# Designing a nanobody against a polymerase beta nucleotidyltransferase domain protein

The target is a polymerase beta nucleotidyltransferase domain-containing protein from Candidatus Taylorbacteria.

Target sequence: MEIEEVKKEVVKILKDELPRGYAAFFFGSRVTGTASERADLDVGIEQDNGKVIPFEIMSKIKGGIESLPTLFTIDVVDFSTLSDDFKKVAKQTIETIICV

Starting nanobody, numbered sequentially along its chain: QVQLVESGGGLVQAGGSLRLSCAASGSIFSINDLGWYRQAPGKQRELVAAISDGHITAYADSVKGRFTISRDNAKNTVYLQMNSLKPGDTAVYYCNLYQFINGKSYDYWGQGTQVTVSS

Structure prediction before any mutation:
Amino acid sequence: MEIEEVKKEVVKILKDELPRGYAAFFFGSRVTGTASERADLDVGIEQDNGKVIPFEIMSKIKGGIESLPTLFTIDVVDFSTLSDDFKKVAKQTIETIICV
Amino acid sequence: QVQLVESGGGLVQAGGSLRLSCAASGSIFSINDLGWYRQAPGKQRELVAAISDGHITAYADSVKGRFTISRDNAKNTVYLQMNSLKPGDTAVYYCNLYQFINGKSYDYWGQGTQVTVSS
Repeated sequence: MEIEEVKKEVVKILKDELPRGYAAFFFGSRVTGTASERADLDVGIEQDNGKVIPFEIMSKIKGGIESLPTLFTIDVVDFSTLSDDFKKVAKQTIETIICV
Repeated sequence: QVQLVESGGGLVQAGGSLRLSCAASGSIFSINDLGWYRQAPGKQRELVAAISDGHITAYADSVKGRFTISRDNAKNTVYLQMNSLKPGDTAVYYCNLYQFINGKSYDYWGQGTQVTVSS
């Protein structure tokens, strides 16, 4: 699969599994324009309440992503576990998937 | 407790390179970030680059394309390769460990290493 097809499938999984009150976005080198052809696809997820994402939700999302027929590494990050400074820098440039 | 030991700072001419290293030891948990901050005289400390335990990176805009962060999880060591250095990169660079444990955040800091970029 090409990267744009992979991104479409990731978006579908996120929209199917995430309840109301969640935001999701792409971030990292593929959004900032510094990505190599083989760079990871970085996905950030967070609740509007700032709480850790329930394990069952993250497990379903990661399971769906792992089932995609792709060689790209797709990283899924619960942003509630990152420092405020990390989040601030990582969010300087994002591609929004789901708004709260 | 956690201890952080930085190395690799020094004086370098503009356009040059330096590699910073920081070894973390002690009570280090699986959900953690290692990072580099810097503080220039008269300025607030700022995050330069961070890397998660899963190797997800974040870079300040001012260093993108010039600096590369990496980590060795077996040694709990973080590196910052700094290329194309500019006088504006002159600062004390601090190693940071951030840990997320049972819903609480903990930050640990090294003593800092001076980087000076001359024109």

All structures and binding effects here are computed predictions, not experimental measurements.

## Trial 1: A50S and I56L

The starting nanobody is the first reference. In its CDR2, A50 rests against target F86, and I56 against target F27, D75 and V77. What happens with A50S and I56L?

Prediction: The variant is predicted to bind worse, and no reliable complex emerges. Serine puts a hydroxyl beside an aromatic ring, while leucine moves the side-chain branch outward. Either could disturb the fit.

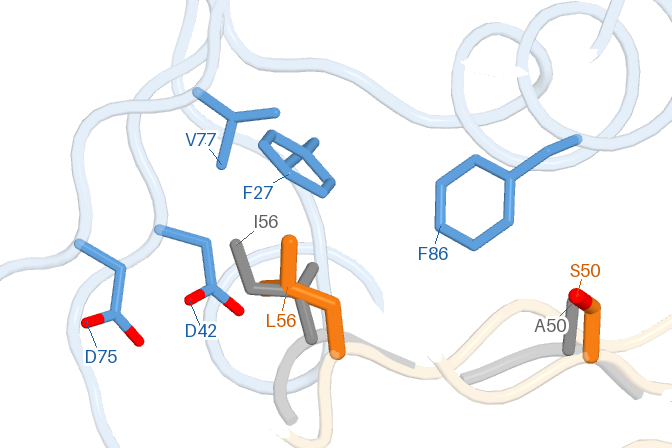
I56L and A50S near target F27, D75, V77 and F86, with old side chains gray, new ones orange and target residues blue. Throughout, dashed lines are the polar contacts of just the one model drawn; the text counts only contacts that most of the models share.

## Trial 2: A58W, Y98L and F100V

A58 in CDR2 touches target F86 and V89. In CDR3, Y98 meets target L82 and S83, and F100 meets target V52 and T81. How do A58W, Y98L and F100V fare together?

Prediction: Predicted binding is far weaker, with the nanobody's placement uncertain. Tryptophan may crowd a small site, and the smaller CDR3 residues may leave gaps where rings lay.

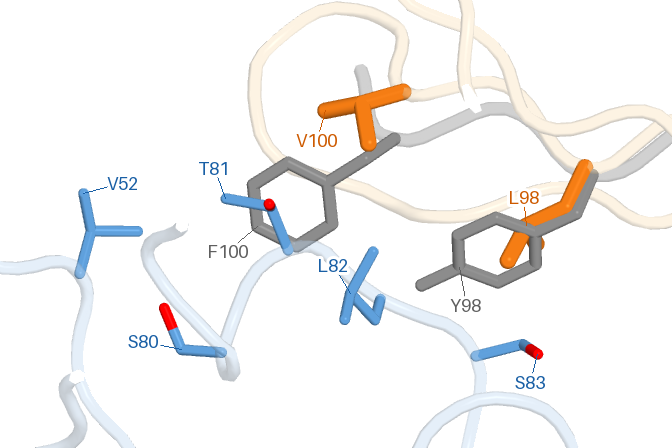
Y98L and F100V, overlaid on the reference pose, near target V52, T81, L82 and S83.

## Trial 3: I51M, Y59R and Y98F

In CDR2, I51 grazes target F86, and Y59 grazes target V89 and Q92. Y98 lies against target L82 and S83. What do I51M, Y59R and Y98F do?

Prediction: Predicted affinity decreases sharply, and the model finds no dependable binding position. Losing the Y98 hydroxyl could matter, as could exchanging the Y59 ring for a charge, but these effects cannot be separated.

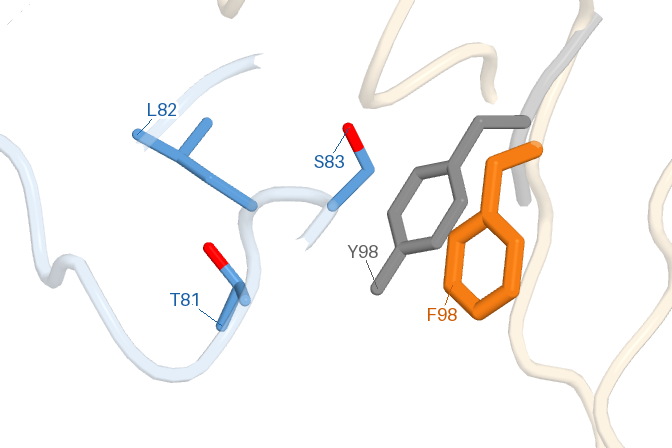
Y98F, overlaid on the reference pose, beside target T81, L82 and S83.

## Trial 4: D53S, A58V and K104E

A58 contacts target F86 and V89, while D53 in CDR2 and K104 in CDR3 have no lasting target contact. What follows from D53S, A58V and K104E?

Prediction: Predicted binding is about the same, so the reference stays. V58 keeps both of alanine's partners and reaches target A90, and nanobody D33 gains a hydrogen bond to target S83. S53 and E104 remain out of contact. Valine appears to fit, though this combination brings no net gain.

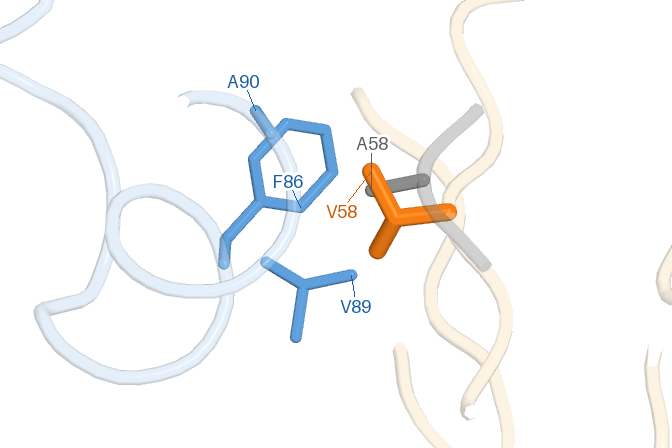
A58V beside target F86, V89 and A90.

## Trial 5: D33A, I56L and A58L

D33 in CDR1 leans on target F86. I56 touches target F27, D75 and V77, and A58 touches target F86 and V89. How does the interface respond to D33A, I56L and A58L?

Prediction: The modelled interface deteriorates, leaving no trustworthy pose. I56L, shared with trial 1, is a suspect, but leucine might also be too long at 58, and alanine removes the polar group at 33.

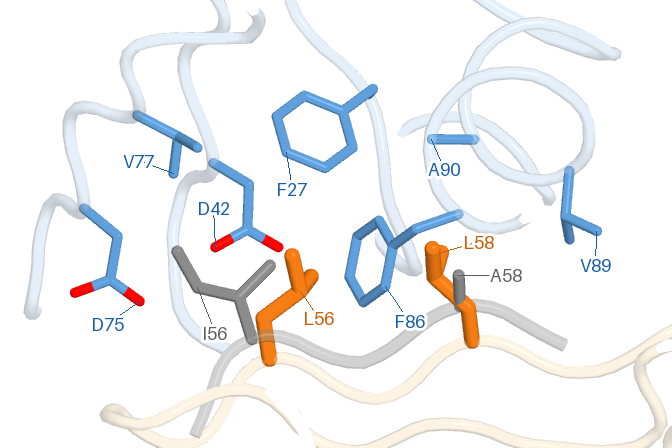
I56L and A58L near target F27, D75, V77, F86 and V89.

## Trial 6: Y59M

Y59 only brushes target V89 and Q92. What is the effect of Y59M alone?

Prediction: This mutation is predicted to be very harmful, and the complex can no longer be placed reliably. Such light contacts do not explain the loss. The tyrosine may support the nanobody's own structure around CDR2, which could also bear on trial 3.

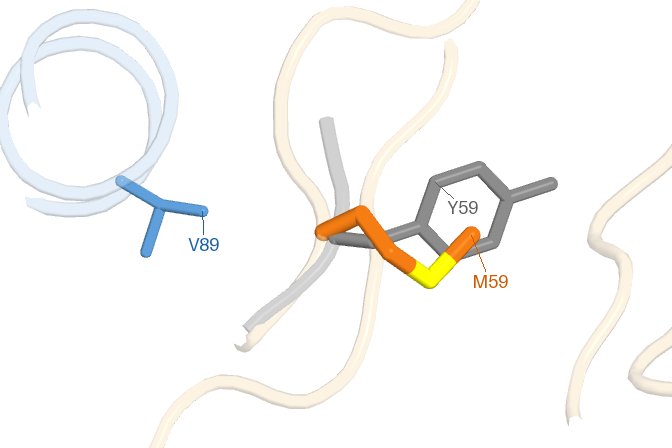
Y59M, overlaid on the reference pose, near target V89.

## Trial 7: A58V and I101Y

A58 sits against target F86 and V89, and I101 in CDR3 makes no consistent target contact. What comes of pairing A58V with I101Y?

Prediction: The pair is predicted to bind better, and both mutations enter the reference. V58 again extends to target A90, Y101 stays off the target, and nanobody I56 loses touch with target D75 and V77. Valine plausibly fills a hydrophobic space, but A58V brought no gain in trial 4's combination, so it cannot take sole credit.

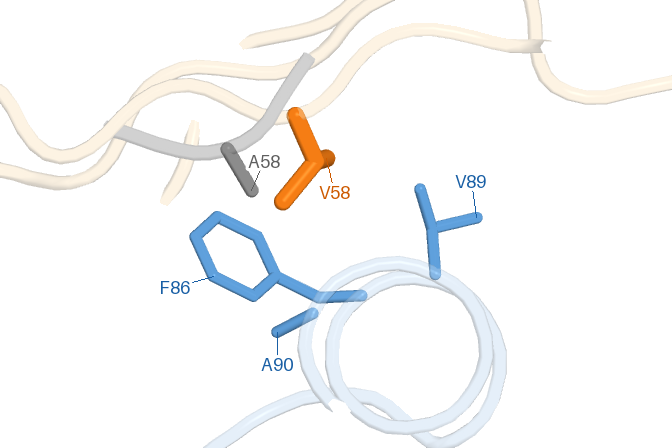
A58V against target F86, V89 and A90.

## Trial 8: D33K, I56Y and Y98R

D33 touches target F86, I56 now contacts target F27, D42 and F86, and Y98 meets target L82 and S83. Where do D33K, I56Y and Y98R lead?

Prediction: The variant is predicted to bind much worse and has no well-defined pose. Although the target has acidic residues nearby, lysine and arginine may suit F86 and L82 poorly. Tyrosine's bulk at 56 is another possible cause.

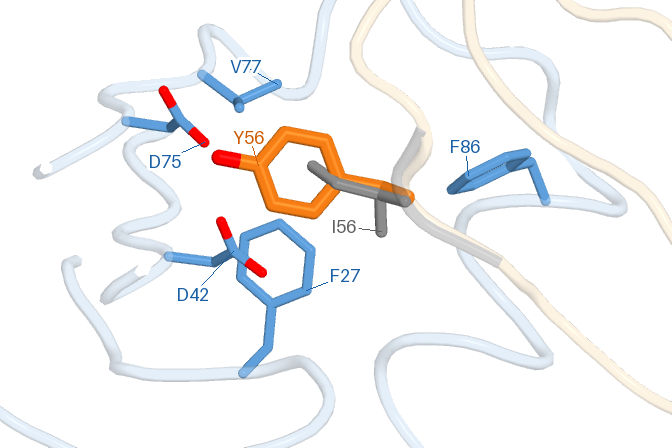
I56Y, overlaid on the reference pose, near target F27, D42, D75, V77 and F86.

## Trial 9: V58K and F100Y

V58 nestles against target F86, V89 and A90, and F100 against target V52 and T81. What do V58K and F100Y change?

Prediction: Predicted affinity decreases steeply, and the binding arrangement becomes uncertain. Burying lysine's charge among nonpolar side chains is the likelier cost, although the added hydroxyl at 100 is not tested separately.

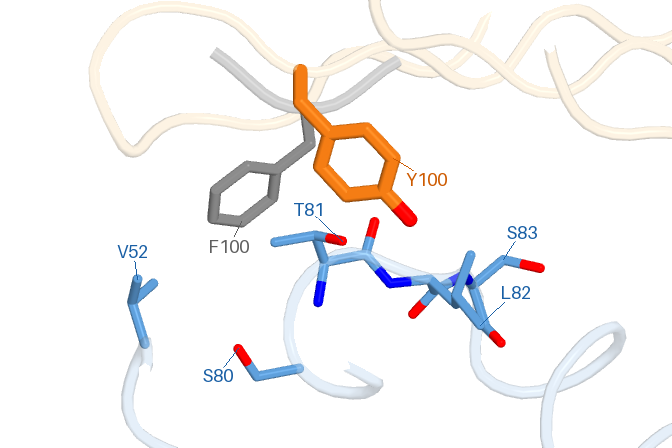
F100Y, overlaid on the reference pose, near target V52 and T81.

## Trial 10: D33Y, S52Y and I56N

Nanobody D33 and CDR2 residue S52 both touch target F86, while I56 contacts target F27, D42 and F86. How do D33Y, S52Y and I56N perform?

Prediction: The modelled interface deteriorates badly, with no credible complex. The new tyrosines may compete for room around target F86, and asparagine offers a polar amide to aromatic rings that had a hydrophobic partner.

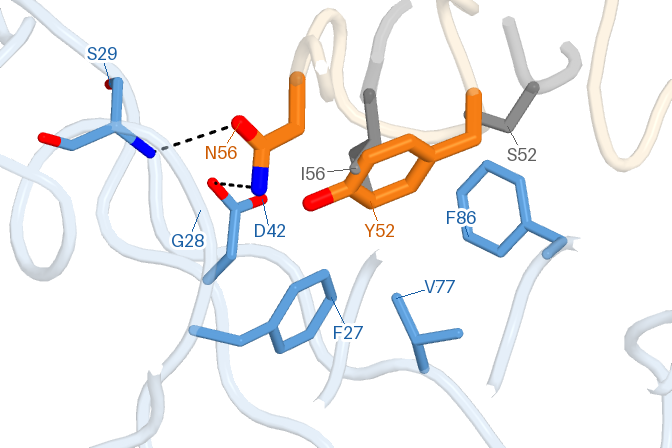
I56N and S52Y near target F27, D42, V77 and F86.

## Trial 11: V58A and Y98R

V58 contacts target F86, V89 and A90, and Y98 covers target L82 and S83. What results from V58A with Y98R?

Prediction: Predicted binding is much weaker, and the nanobody finds no settled position. Alanine at 58 was compatible with the starting complex, so suspicion falls mainly on arginine, a flexible, charged substitute for a flat ring.

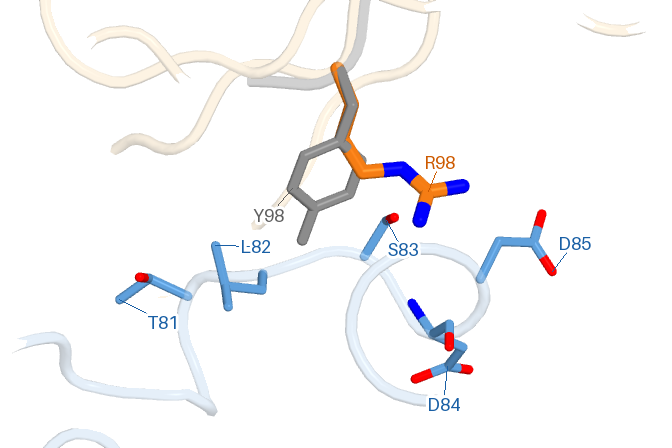
Y98R, overlaid on the reference pose, near target L82, S83, D84 and D85.

## Trial 12: F100W

F100 lies against target V52 and T81. What does the larger ring of F100W do?

Prediction: The mutation is predicted to be harmless but no real gain, so the reference keeps phenylalanine. W100 has the same partners, while nanobody I56 regains target D75 and V77. This site seems to accept extra aromatic bulk without rewarding it.

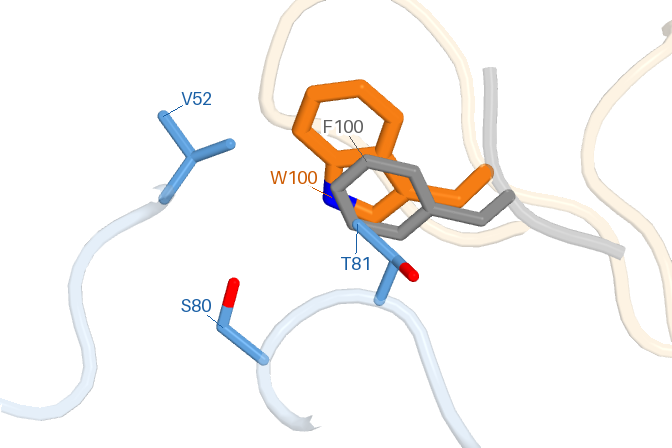
F100W beside target V52, S80 and T81.

## Trial 13: I56V

I56 touches target F27, D42 and F86. What happens when I56V shortens it by a methyl group?

Prediction: Predicted affinity increases, and V56 joins the reference. It keeps target F27 and contacts target D75 in place of D42 and F86. Valine retains isoleucine's branch near the backbone and may settle more easily into limited space. That reading also fits the setbacks in combinations containing leucine, tyrosine or asparagine here.

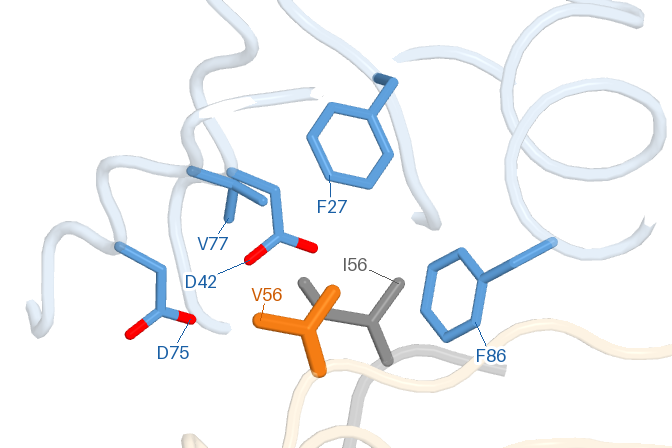
I56V among target F27, D42, D75, V77 and F86.

## Trial 14: S52T

In the current reference, nanobody S52 makes only glancing contact with target F86. How does S52T affect binding?

Prediction: The mutation is predicted to be helpful and is carried forward. T52 packs against target F86, nanobody V56 gains target V77, and nanobody D33 loses its contact with F86. Threonine's extra methyl probably closes a small gap that would not hold trial 10's tyrosine.

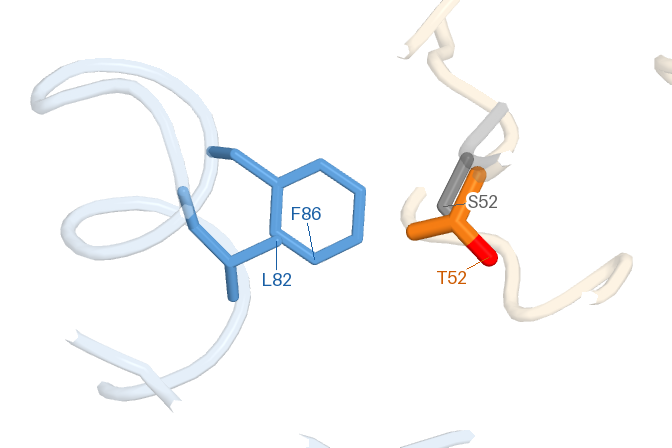
S52T near target L82 and F86.

## Trial 15: V56Y and Y59V

V56 rests on target F27, D75 and V77, while Y59 skims target V89. What is the outcome of V56Y with Y59V?

Prediction: This pair is predicted to bind far worse. Y56 keeps target F27 but trades D75 and V77 for G28, D42 and F86, and V59 still skims target V89. Nanobody Y98 gains contact with target T81, and its hydrogen bond moves from the backbone of target L82 to that of T81. The bulky ring may shift the interface, though trial 6 shows that replacing Y59 can be costly by itself.

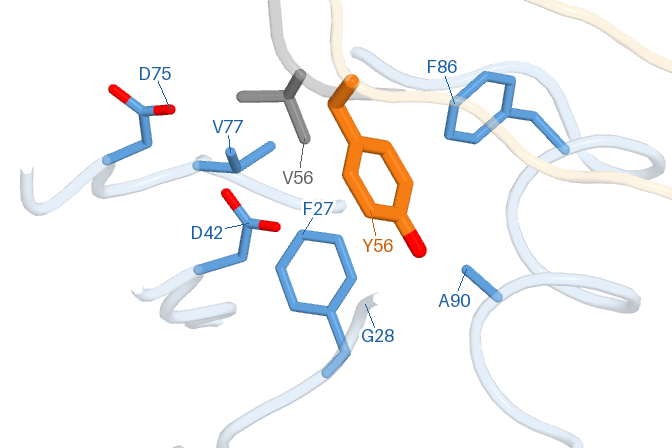
V56Y near target F27, G28, D42, D75, V77 and F86.

## Trial 16: S30A, I31L and D53S

In CDR1, I31 touches target T81, while S30 has no persistent target contact; neither does D53 in CDR2. What do S30A, I31L and D53S bring?

Prediction: The modelled interface improves, and all three mutations pass into the reference. None of the new residues holds a steady target contact, but nanobody V58 now reaches target F27. A subtle change in loop shape is possible, although the contacts neither clearly explain the gain nor single out a mutation.

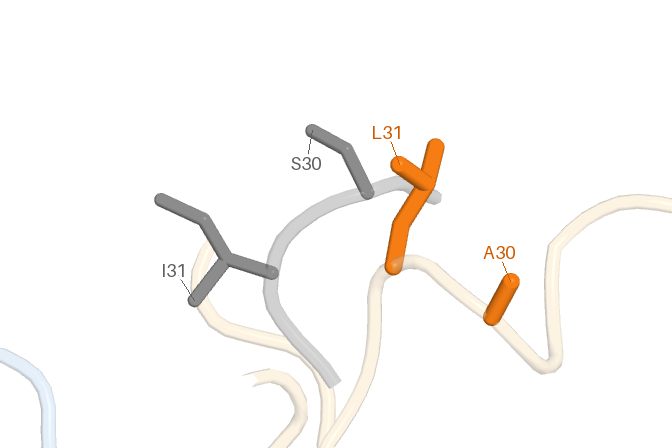
I31L and S30A, with the earlier binder overlaid on the new pose and no target residue close enough to draw.

## Trial 17: I28N and Q99E

Neither I28 in CDR1 nor Q99 in CDR3 keeps contact with the target. What difference do I28N and Q99E make?

Prediction: Predicted affinity is essentially unchanged, and neither mutation is kept. N28 and E99 also stay clear of the target, which probably explains why the added polarity and charge matter little.

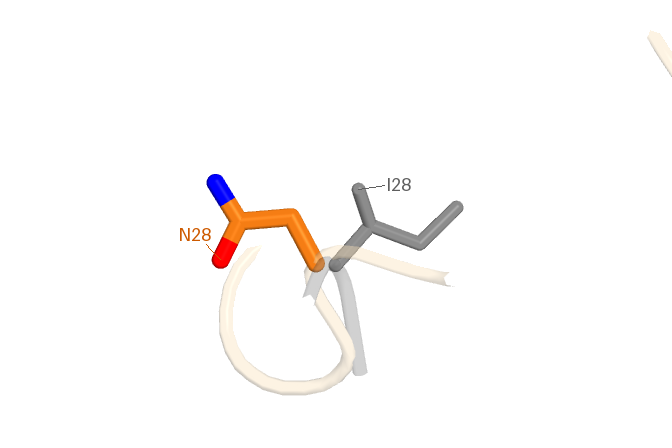
I28N, with no target residue near enough to show.

## Trial 18: Q99E and N102D

CDR3 residues Q99 and N102 both lack a regular target partner. How does the design respond to the negative charges of Q99E and N102D?

Prediction: Predicted binding stays about level, and the reference stands. Neither acidic side chain finds a steady target contact, so the charges probably face solvent.

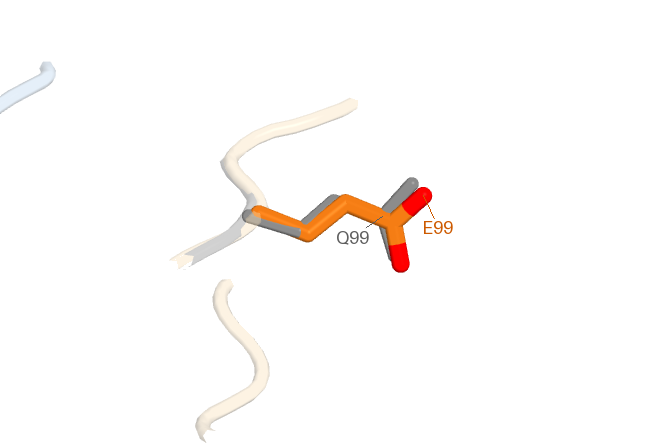
Q99E, with no target residue within drawing range.

## What this target wants from a binder

The best design is the reference from trial 16, carrying S30A, I31L, S52T, D53S, I56V, A58V and I101Y. It is predicted to bind far better than the start, with a confidently modelled interface.

Final sequence: QVQLVESGGGLVQAGGSLRLSCAASGSIFALNDLGWYRQAPGKQRELVAAITSGHVTVYADSVKGRFTISRDNAKNTVYLQMNSLKPGDTAVYYCNLYQFYNGKSYDYWGQGTQVTVSS

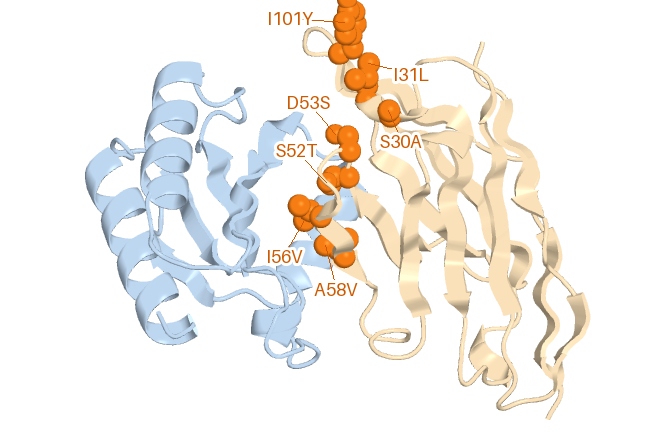
The whole final complex, with the target pale blue, the binder pale orange and side chains that differ from the start as orange spheres.

The predictions favor compact CDR2 side chains against the target's hydrophobic patch. Nanobody A50 and T52 meet target F86, V56 covers target F27, D75 and V77, and V58 touches target F27, F86, V89 and A90. Threonine at 52 and valine at 56 have the clearest support, since each was tested alone.

In CDR3, they favor aromatic rings. Y98 lies on target L82 and S83 and hydrogen-bonds to the L82 backbone; every variant replacing it fared far worse, though always alongside other mutations. Position 100 accepts phenylalanine or tryptophan against target V52 and T81.

The framework contributes through residues that were never varied: Y37 hydrogen-bonds to target D85, L47 contacts target D85 and V89, and K64 touches target T32.

Finally, the predictions favor keeping nanobody Y59 despite its light contact, and avoiding bulky or charged replacements at 52, 56 and 58, although that warning rests on combined mutations. Acidic residues at nanobody positions 99 and 102 appear tolerated but offer no predicted gain.